# Substitutions in a nanobody against the UPF0235 protein KGQ41_04505

The target is KGQ41_04505, a UPF0235 family protein from an Alphaproteobacteria bacterium.

Target sequence: MGDYLSISGNTATLRIRLTPKAAKNGIGGTFTDEKGNVWLKASVTAVPEKGRANEALIELLSKTFKIRKTAITLASGETDRHKIFKISDIDEAATVRMRAPASAS

The binder is a nanobody of 118 residues, with three variable loops (CDR1 to CDR3) on a conserved framework.

Starting sequence: EVQLQESGGGLVQAGGSLRLSCAASGSSISDYYAGWYRQAPGKQREVVAVINPAGVPVYVDSVKGRFTISRDNAKNTVYLQMNSLKPEDTAVYYCNVFSYGLGGSEEWGKGTLVTVSS

This is the structural model for those sequences.
């Protein structure tokens, strides 16, 4: 099953589909691509220039899931809307929060 | 400003059931994530279940199949139905709500004690 979140030991891999320059910051809803990969949708108001949208997204992930910013590493998708993050030192509370994102409805 | 009040805790024999309620006042929590946490004596507070604004729940493994979190946005209330209770479920249970975005906030209830006797 293509899930947006996978856990290996105390490290998580998080698949994000980012919309920059949005009307509001938010996390919610999922998108399943043609290969069956599931992406968690996120939006930030920041423009997609000079890494600003990526920085805003890391801040949003940190505040939403209560994860230290330094534990969140952008593993791929620096300039792509489809981003993969690695999150170190994850605990059970953070895992539960990430599996119950805001509704897309 | 949201205030939370839990109710429904008490003493119950192993195998029994309890239903916890968490009534919110001050503002609507329909756009909030809600959750139940518990803290046993001498232990850290741990997550039990979380429910998103659309009513999609997530549970920790130790309670799956026994506990059900739900919400009634019309009553501004979150519930935890606890079935097949075990002595290890003994703890103070706390309701929590939080919202995302700019100025996002988190609120906790004061807790309700659940004691499960063998």
């Amino acid at each position: 099953m293509g899930d947006y979140l996978s856990i290996s030991g105390n490290t998580a891999t998080l698949r994000i589909r980012l919309t920059p320059k949005a009307a509001k910051n938010g996390i919610g809803g999922t998108f399943t691509d043609e290969k069956g990969n599931v992406w968690l949708k996120a939006s930030v108001t920041a423009v997609p220039e000079k890494g600003r949208a990526n920085e805003a997204l890391i801040e949003l992930l940190s505040k939403t899931f209560k994860i230290r910013k330094t534990a969140i590493t952008l593993a791929s998708g620096e300039t792509d809307r489809h981003k993969i993050f690695k999150i170190s030192d994850i605990d059970e509370a953070a895992t539960v929060r990430m599996r119950a994102p805001a509704s897309a409805s | 400003e949201v205030q939370l009040q839990e109710s429904g805790g008490g003493l119950v024999q192993a195998g029994g059931s309890l239903r916890l309620s968490c009534a919110a006042s001050g503002s609507s929590i329909s756009d909030y994530y809600a959750g139940w946490y518990r803290q046993a004596p001498g232990k850290q507070r741990e997550v039990v279940a979380v429910i998103n604004p659309a009513g999609v729940p997530v549970y920790v493994d130790s309670v799956k199949g026994r506990f059900t979190i739900s919400r009634d946005n019309a009553k501004n209330t979150v519930y935890l139905q606890m079935n097949s209770l075990k002595p290890e479920d003994t703890a103070v249970y706390y309701c929590n709500v939080f919202s995302y975005g700019l100025g996002g906030s988190e609120e906790w209830g004061k807790g309700t004690l659940v004691t499960v006797s063998s």

Both chains are numbered sequentially, without an antibody numbering scheme. The starting site comprises the target's helix from Glu92 to Ala100, the loop that follows it, and the neighboring Thr64 and Lys66. All structures and binding outcomes here are computer predictions, not measurements. Each mutant is made from and compared with the parent, meaning the best design so far. Substitutions are always in the binder.

## 1. Tyrosine 100 to leucine and glutamate 106 to leucine

As far as predicted binding goes, this pair of CDR3 substitutions is detrimental. In the parent, Tyr100 lies against the target's Thr64 and Ala102, and Glu106 forms a salt bridge with its Lys66. The mutant cannot be placed reliably on the target, so its contacts are unknown. Losing the ring, the charge or both could be responsible.

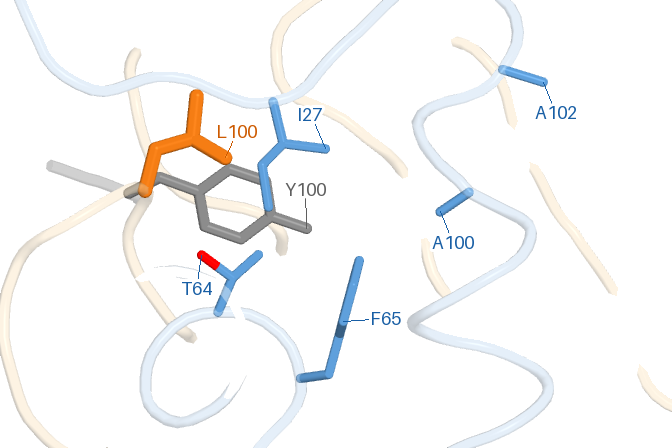
Tyrosine 100 to leucine near the target's Thr64 and Ala102, with the old side chain in gray, the new one in orange and target residues in blue. The close-ups each come from a single predicted structure, whose polar contacts are dashed; some don't hold up in repeat predictions, and the text doesn't count them.

## 2. Tyrosine 33 to histidine and leucine 102 to isoleucine

These substitutions are expected to make the binder inferior to the parent. Tyr33, in CDR1, contacts the target's Ala100, Pro101 and Ala102 and hydrogen-bonds to their backbone, while Leu102, in CDR3, only grazes its Asn25. The mutant has no dependable binding position. The shorter histidine may fail to reach the same partners, but its effect is not isolated.

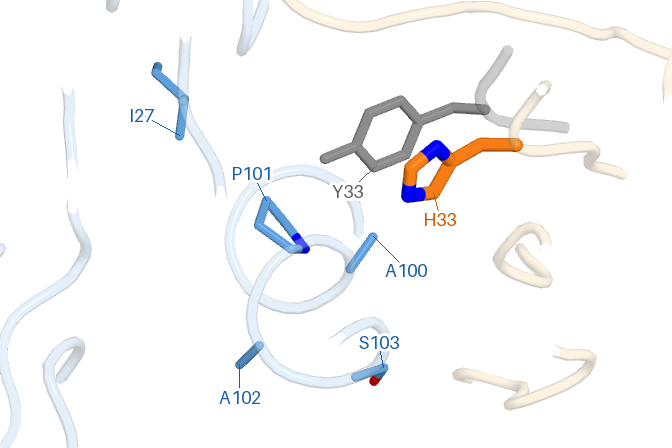
Tyrosine 33 to histidine, beside target residues Ala100, Pro101 and Ala102.

## 3. Tyrosine 33 to alanine and valine 56 to phenylalanine

This mutant is predicted to bind better than the parent. Ala33 gives up all of the tyrosine's contacts. In CDR2, where Val56 had no stable partner, Phe56 lightly touches the target's Arg99 and Ala100. The binder's Tyr100 also gains a backbone-to-backbone hydrogen bond with the target's Ile27 and contact with its Pro101. A repositioned CDR3 may offset the lost bonds, though neither substitution can be credited alone. Both are carried forward.

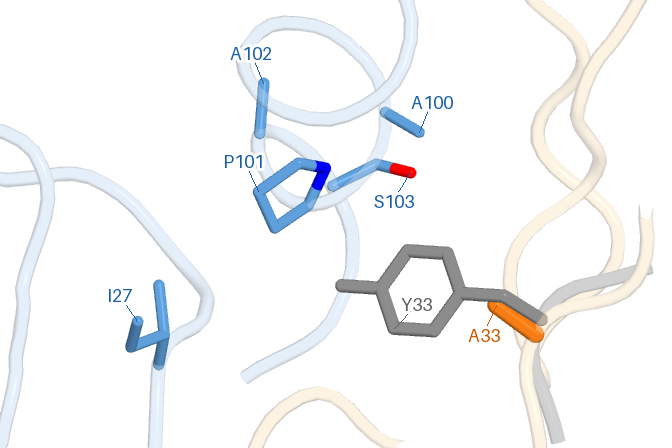
Tyrosine 33 to alanine, with target residues Ile27, Ala100, Pro101 and Ala102.

## 4. Phenylalanine 56 to isoleucine and asparagine 96 to phenylalanine

Against the parent, this pair likely loses on predicted binding by a wide margin. Both original residues make only slight contact, Phe56 with the target's Arg99 and Ala100, and Asn96, in CDR3, with its Arg97. The modelled placement of the mutant is unreliable, and such light contacts do not explain so large a loss.

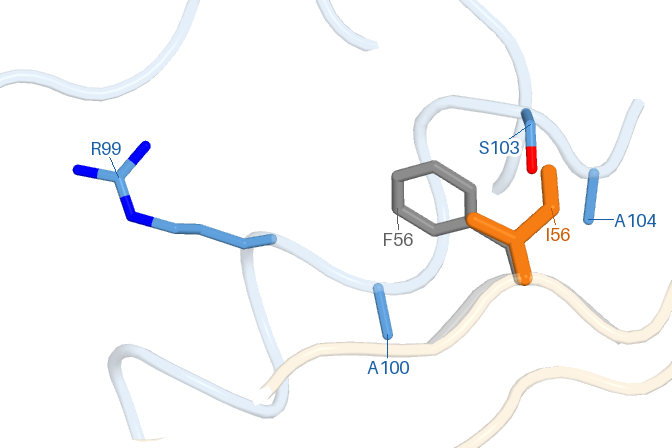
Phenylalanine 56 to isoleucine near the target's Arg99 and Ala100, with the mutant laid onto the parent's pose.

## 5. Alanine 54 to histidine and phenylalanine 98 to tryptophan

With these substitutions, the binder is expected to grip the target more tightly than the parent does. Ala54, in CDR2, had no lasting contact, whereas His54 reaches the target's Ala104 and Ser105 and hydrogen-bonds to the Ala104 backbone. In CDR3, Trp98 keeps the phenylalanine's contact with the target's Arg97, adds Lys66 and hydrogen-bonds to the Thr64 backbone. Both new rings carry an NH group suited to exposed backbone carbonyls, so either may contribute.

The binder's Asn52 and Asn96 gain hydrogen bonds to the target's Ser103 backbone and Lys66, respectively. Its Tyr100 loses hydrogen bonds to the target's Ile27 and Arg97 and contact with Phe65. This mutant becomes the parent.

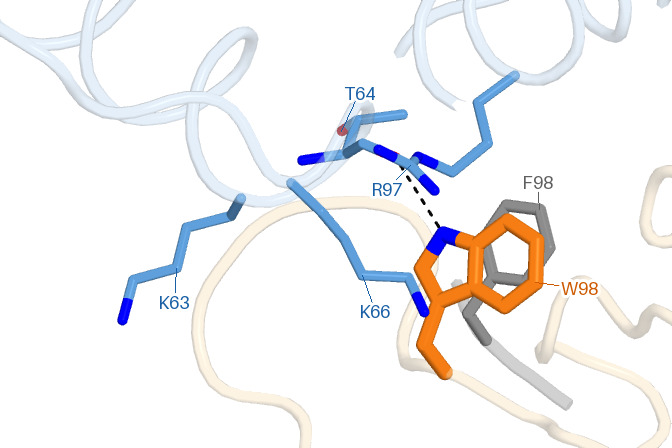
Phenylalanine 98 to tryptophan, among target residues Thr64, Lys66 and Arg97.

## 6. Histidine 54 to leucine

Set against the parent, this mutant is a much weaker predicted binder. Leu54 still touches the target's Ala104 but loses the backbone hydrogen bond and the contact with Ser105. The binder's Tyr100 also parts from the target's Ile27. The end of the target chain appears to suit a polar ring better than a purely hydrophobic side chain.

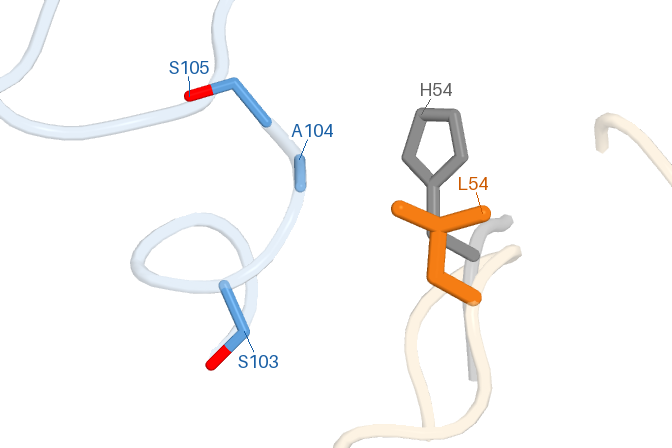
Histidine 54 to leucine, beside target residues Ser103, Ala104 and Ser105.

## 7. Alanine 33 to phenylalanine

For predicted binding, this substitution is beneficial. Alanine made no persistent contact, while Phe33 rests against the target's Thr64, Ala100 and Pro101, probably filling a space lined by small, largely nonpolar groups. The binder's Tyr100 shifts from the target's Thr64 and Pro101 to its Gly26 and Leu60, and the binder's Leu102 leaves the target's Asn25. Phe33 is carried forward.

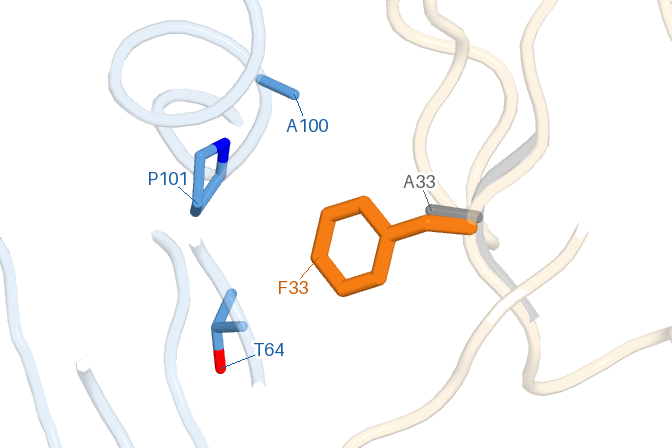
Alanine 33 to phenylalanine, with target residues Thr64, Ala100 and Pro101.

## 8. Tryptophan 98 to alanine

This substitution is expected to leave the binder far inferior to the parent. Trp98 hydrogen-bonds to the target's Thr64 backbone and lies against its Lys66 and Arg97. A methyl group can neither donate that bond nor cover those long side chains, and no trustworthy complex emerges. The tryptophan therefore appears to be an anchor.

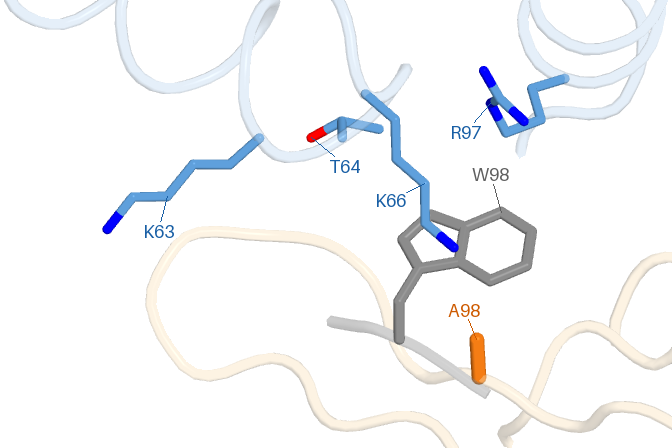
Tryptophan 98 to alanine, near target residues Thr64, Lys66 and Arg97.

## 9. Asparagine 52 to isoleucine and tryptophan 98 to tyrosine

The prediction for this mutant is much worse than for the parent. Asn52, in CDR2, hydrogen-bonds to the backbone of the target's Ala100 and Ser103, which an isoleucine side chain cannot do. Tyrosine keeps an aromatic ring at position 98 but places its donor differently and may miss the target's Thr64. The mutant's position on the target is uncertain, and the two effects cannot be separated.

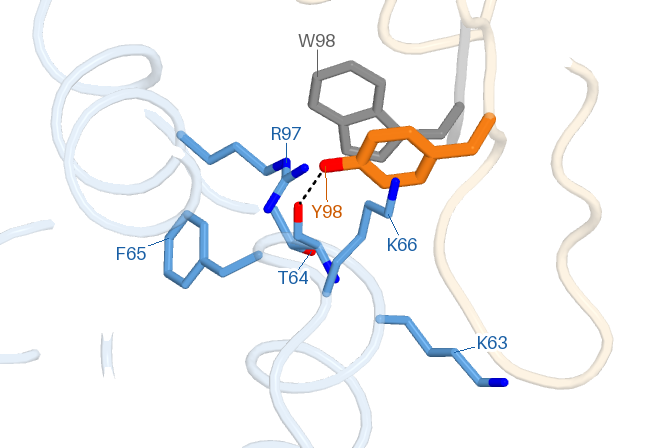
Tryptophan 98 to tyrosine, with target residues Thr64, Lys66 and Arg97.

## 10. Phenylalanine 33 to tyrosine and glutamate 106 to tyrosine

In the model, this pair loses heavily to the parent on binding. Tyr33 keeps the phenylalanine's contacts with the target's Thr64, Ala100 and Pro101. Tyr106, however, gives up the salt bridge to the target's Lys66 and finds no stable partner, and the binder's framework Tyr37 loses its hydrogen bond to the target's Arg97. The missing charge is a plausible cause, although the added hydroxyl at position 33 may also carry a cost.

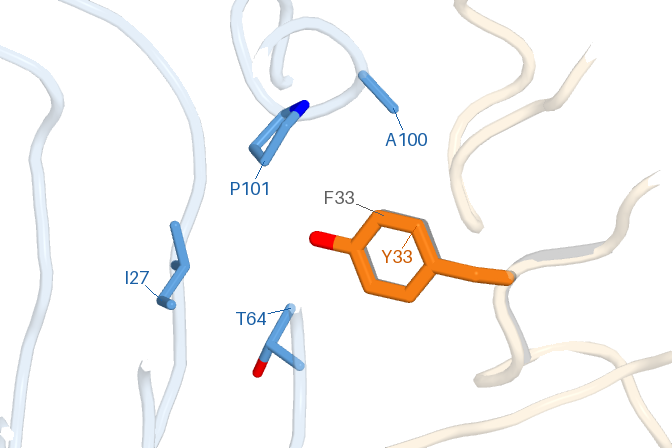
Phenylalanine 33 to tyrosine, beside target residues Thr64, Ala100 and Pro101.

## 11. Alanine 34 to valine

Once this substitution is made, the binder is predicted to hold the target far more loosely than the parent does. Neither residue at this CDR1 position makes steady contact with the target, and the only change is a new contact between the binder's Tyr100 and the target's Thr64. The contacts do not account for the loss, but the branched valine may crowd the nanobody's own fold.

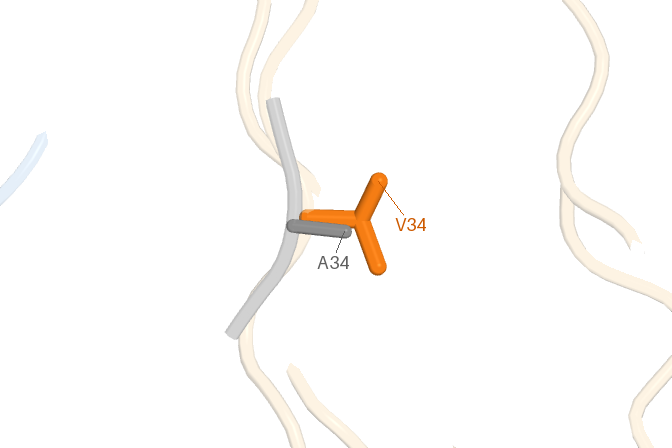
Alanine 34 to valine, with no target residue close enough to be drawn.

## 12. Phenylalanine 56 to isoleucine

Compared with the parent, this mutant is a far weaker binder in the prediction. By now Phe56 covers the target's Ala100, Ala102 and Ser103, of which Ile56 retains only Ser103. The binder's Asn52 and His54 lose their hydrogen bonds to the target's Ser103 and Ala104, and His54 also leaves Ser105. A new contact between the binder's Tyr100 and the target's Thr64 does not compensate. The flat ring seems to hold the target's tail where its CDR2 neighbors can bond to it.

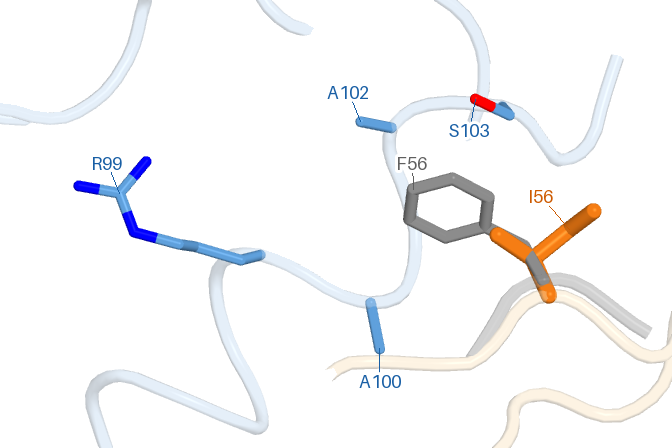
Phenylalanine 56 to isoleucine, with target residues Ala100, Ala102 and Ser103.

## 13. Glutamate 106 to aspartate

As far as modelled binding goes, this substitution is favorable. Asp106 preserves the salt bridge with the target's Lys66 and now also sits against that side chain. Being shorter by one methylene group, aspartate may make a closer, less flexible ion pair. This mutant becomes the parent.

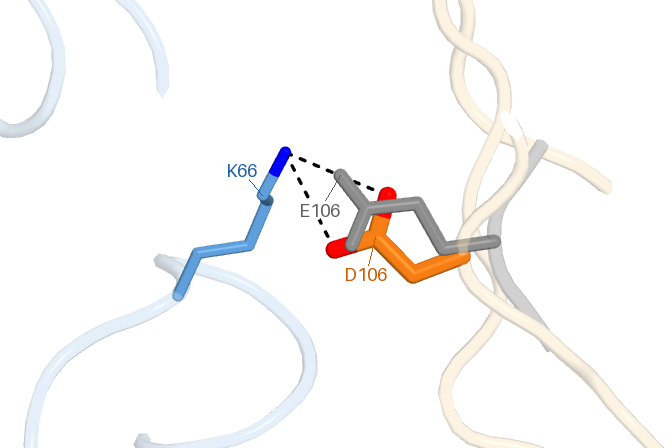
Glutamate 106 to aspartate, next to the target's Lys66.

## 14. Phenylalanine 56 to proline

In terms of predicted binding, this substitution makes the binder much inferior to the parent. Phe56 contacts the target's Met1, Ala100, Ala102 and Ser103, whereas Pro56 only brushes Ala100. The binder's Phe33 and His54 also lose contact with the target's Ala100 and Ser105, respectively. As with isoleucine, losing the broad ring probably matters, and proline may additionally distort CDR2.

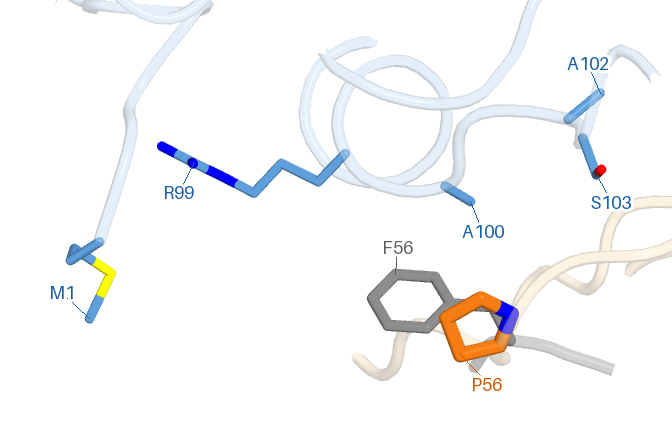
Phenylalanine 56 to proline, among target residues Met1, Ala100, Ala102 and Ser103.

## 15. Tyrosine 100 to phenylalanine

Predicted binding for this mutant is about equivalent to that of the parent, which is retained. Phe100 keeps the contacts with the target's Gly26, Ile27 and Leu60 and exchanges Lys63 for Asn25. The hydroxyl appears dispensable on this largely hydrophobic patch.

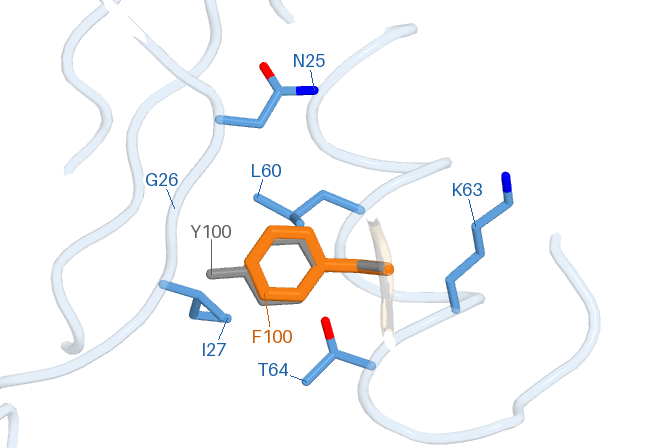
Tyrosine 100 to phenylalanine, with target residues Asn25, Gly26, Ile27, Leu60 and Lys63.

## 16. Tyrosine 100 to arginine and aspartate 106 to glutamate

Against the parent, this pair is predicted to lose badly on binding. Arg100 abandons the target's Gly26, Ile27, Leu60 and Lys63, making only a backbone hydrogen bond to Thr64. Glu106 keeps both the contact and the salt bridge with the target's Lys66, and the binder's Leu102 gains contacts with the target's Asn25 and Glu59. A positive charge probably suits the hydrophobic patch poorly, but glutamate was already less favorable than aspartate in mutant 13, so both may contribute.

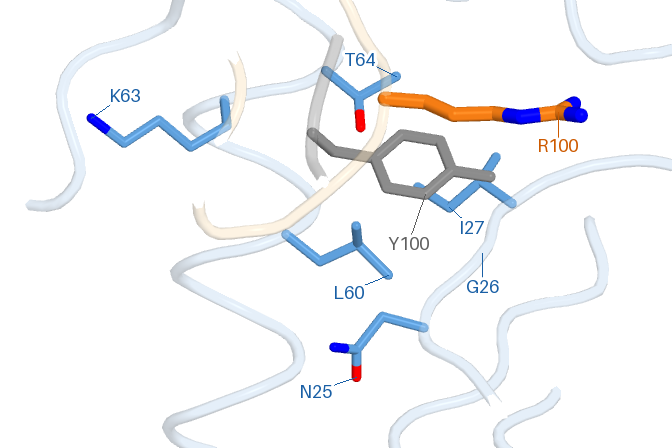
Tyrosine 100 to arginine, near target residues Gly26, Ile27, Leu60, Lys63 and Thr64.

## The final design

Mutant 13 is the best design overall, with a confidently modelled interface and far better predicted binding than the start. It carries tyrosine 33 to phenylalanine, alanine 54 to histidine, valine 56 to phenylalanine, phenylalanine 98 to tryptophan and glutamate 106 to aspartate.

Final sequence: EVQLQESGGGLVQAGGSLRLSCAASGSSISDYFAGWYRQAPGKQREVVAVINPHGFPVYVDSVKGRFTISRDNAKNTVYLQMNSLKPEDTAVYYCNVWSYGLGGSDEWGKGTLVTVSS

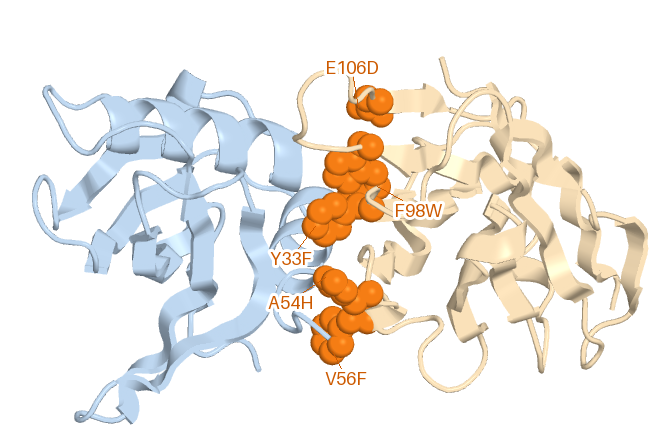
The final complex, with the target in pale blue, the binder in pale orange and side chains that differ from the start as orange spheres.

## What the target wants from a binder

The predictions favor aromatic rings at four binder positions. Phe33 covers the target's Thr64, Ala100 and Pro101, and Phe56 lies along its tail. Trp98 sits against the target's Lys66 and Arg97 while bonding to the Thr64 backbone. Tyrosine or phenylalanine serves at position 100, on the target's Gly26, Ile27 and Leu60.

Around these rings, the predictions favor a polar histidine at binder position 54 and a short acid at 106 to pair with the target's Lys66. The binder's Asn52, Asn96 and Tyr37 supply hydrogen bonds, though none is tested alone. Its valines 47, 50, 58 and 60, never varied, cover the target's helix from Glu92 to Ala100.

The predictions argue against leucine at binder position 54, isoleucine or proline at 56, alanine at 98, and valine at 34, even though that last position lies off the interface. With less certainty, because the substitutions came in pairs, they also disfavor removing the ring at 100 or the negative charge at 106.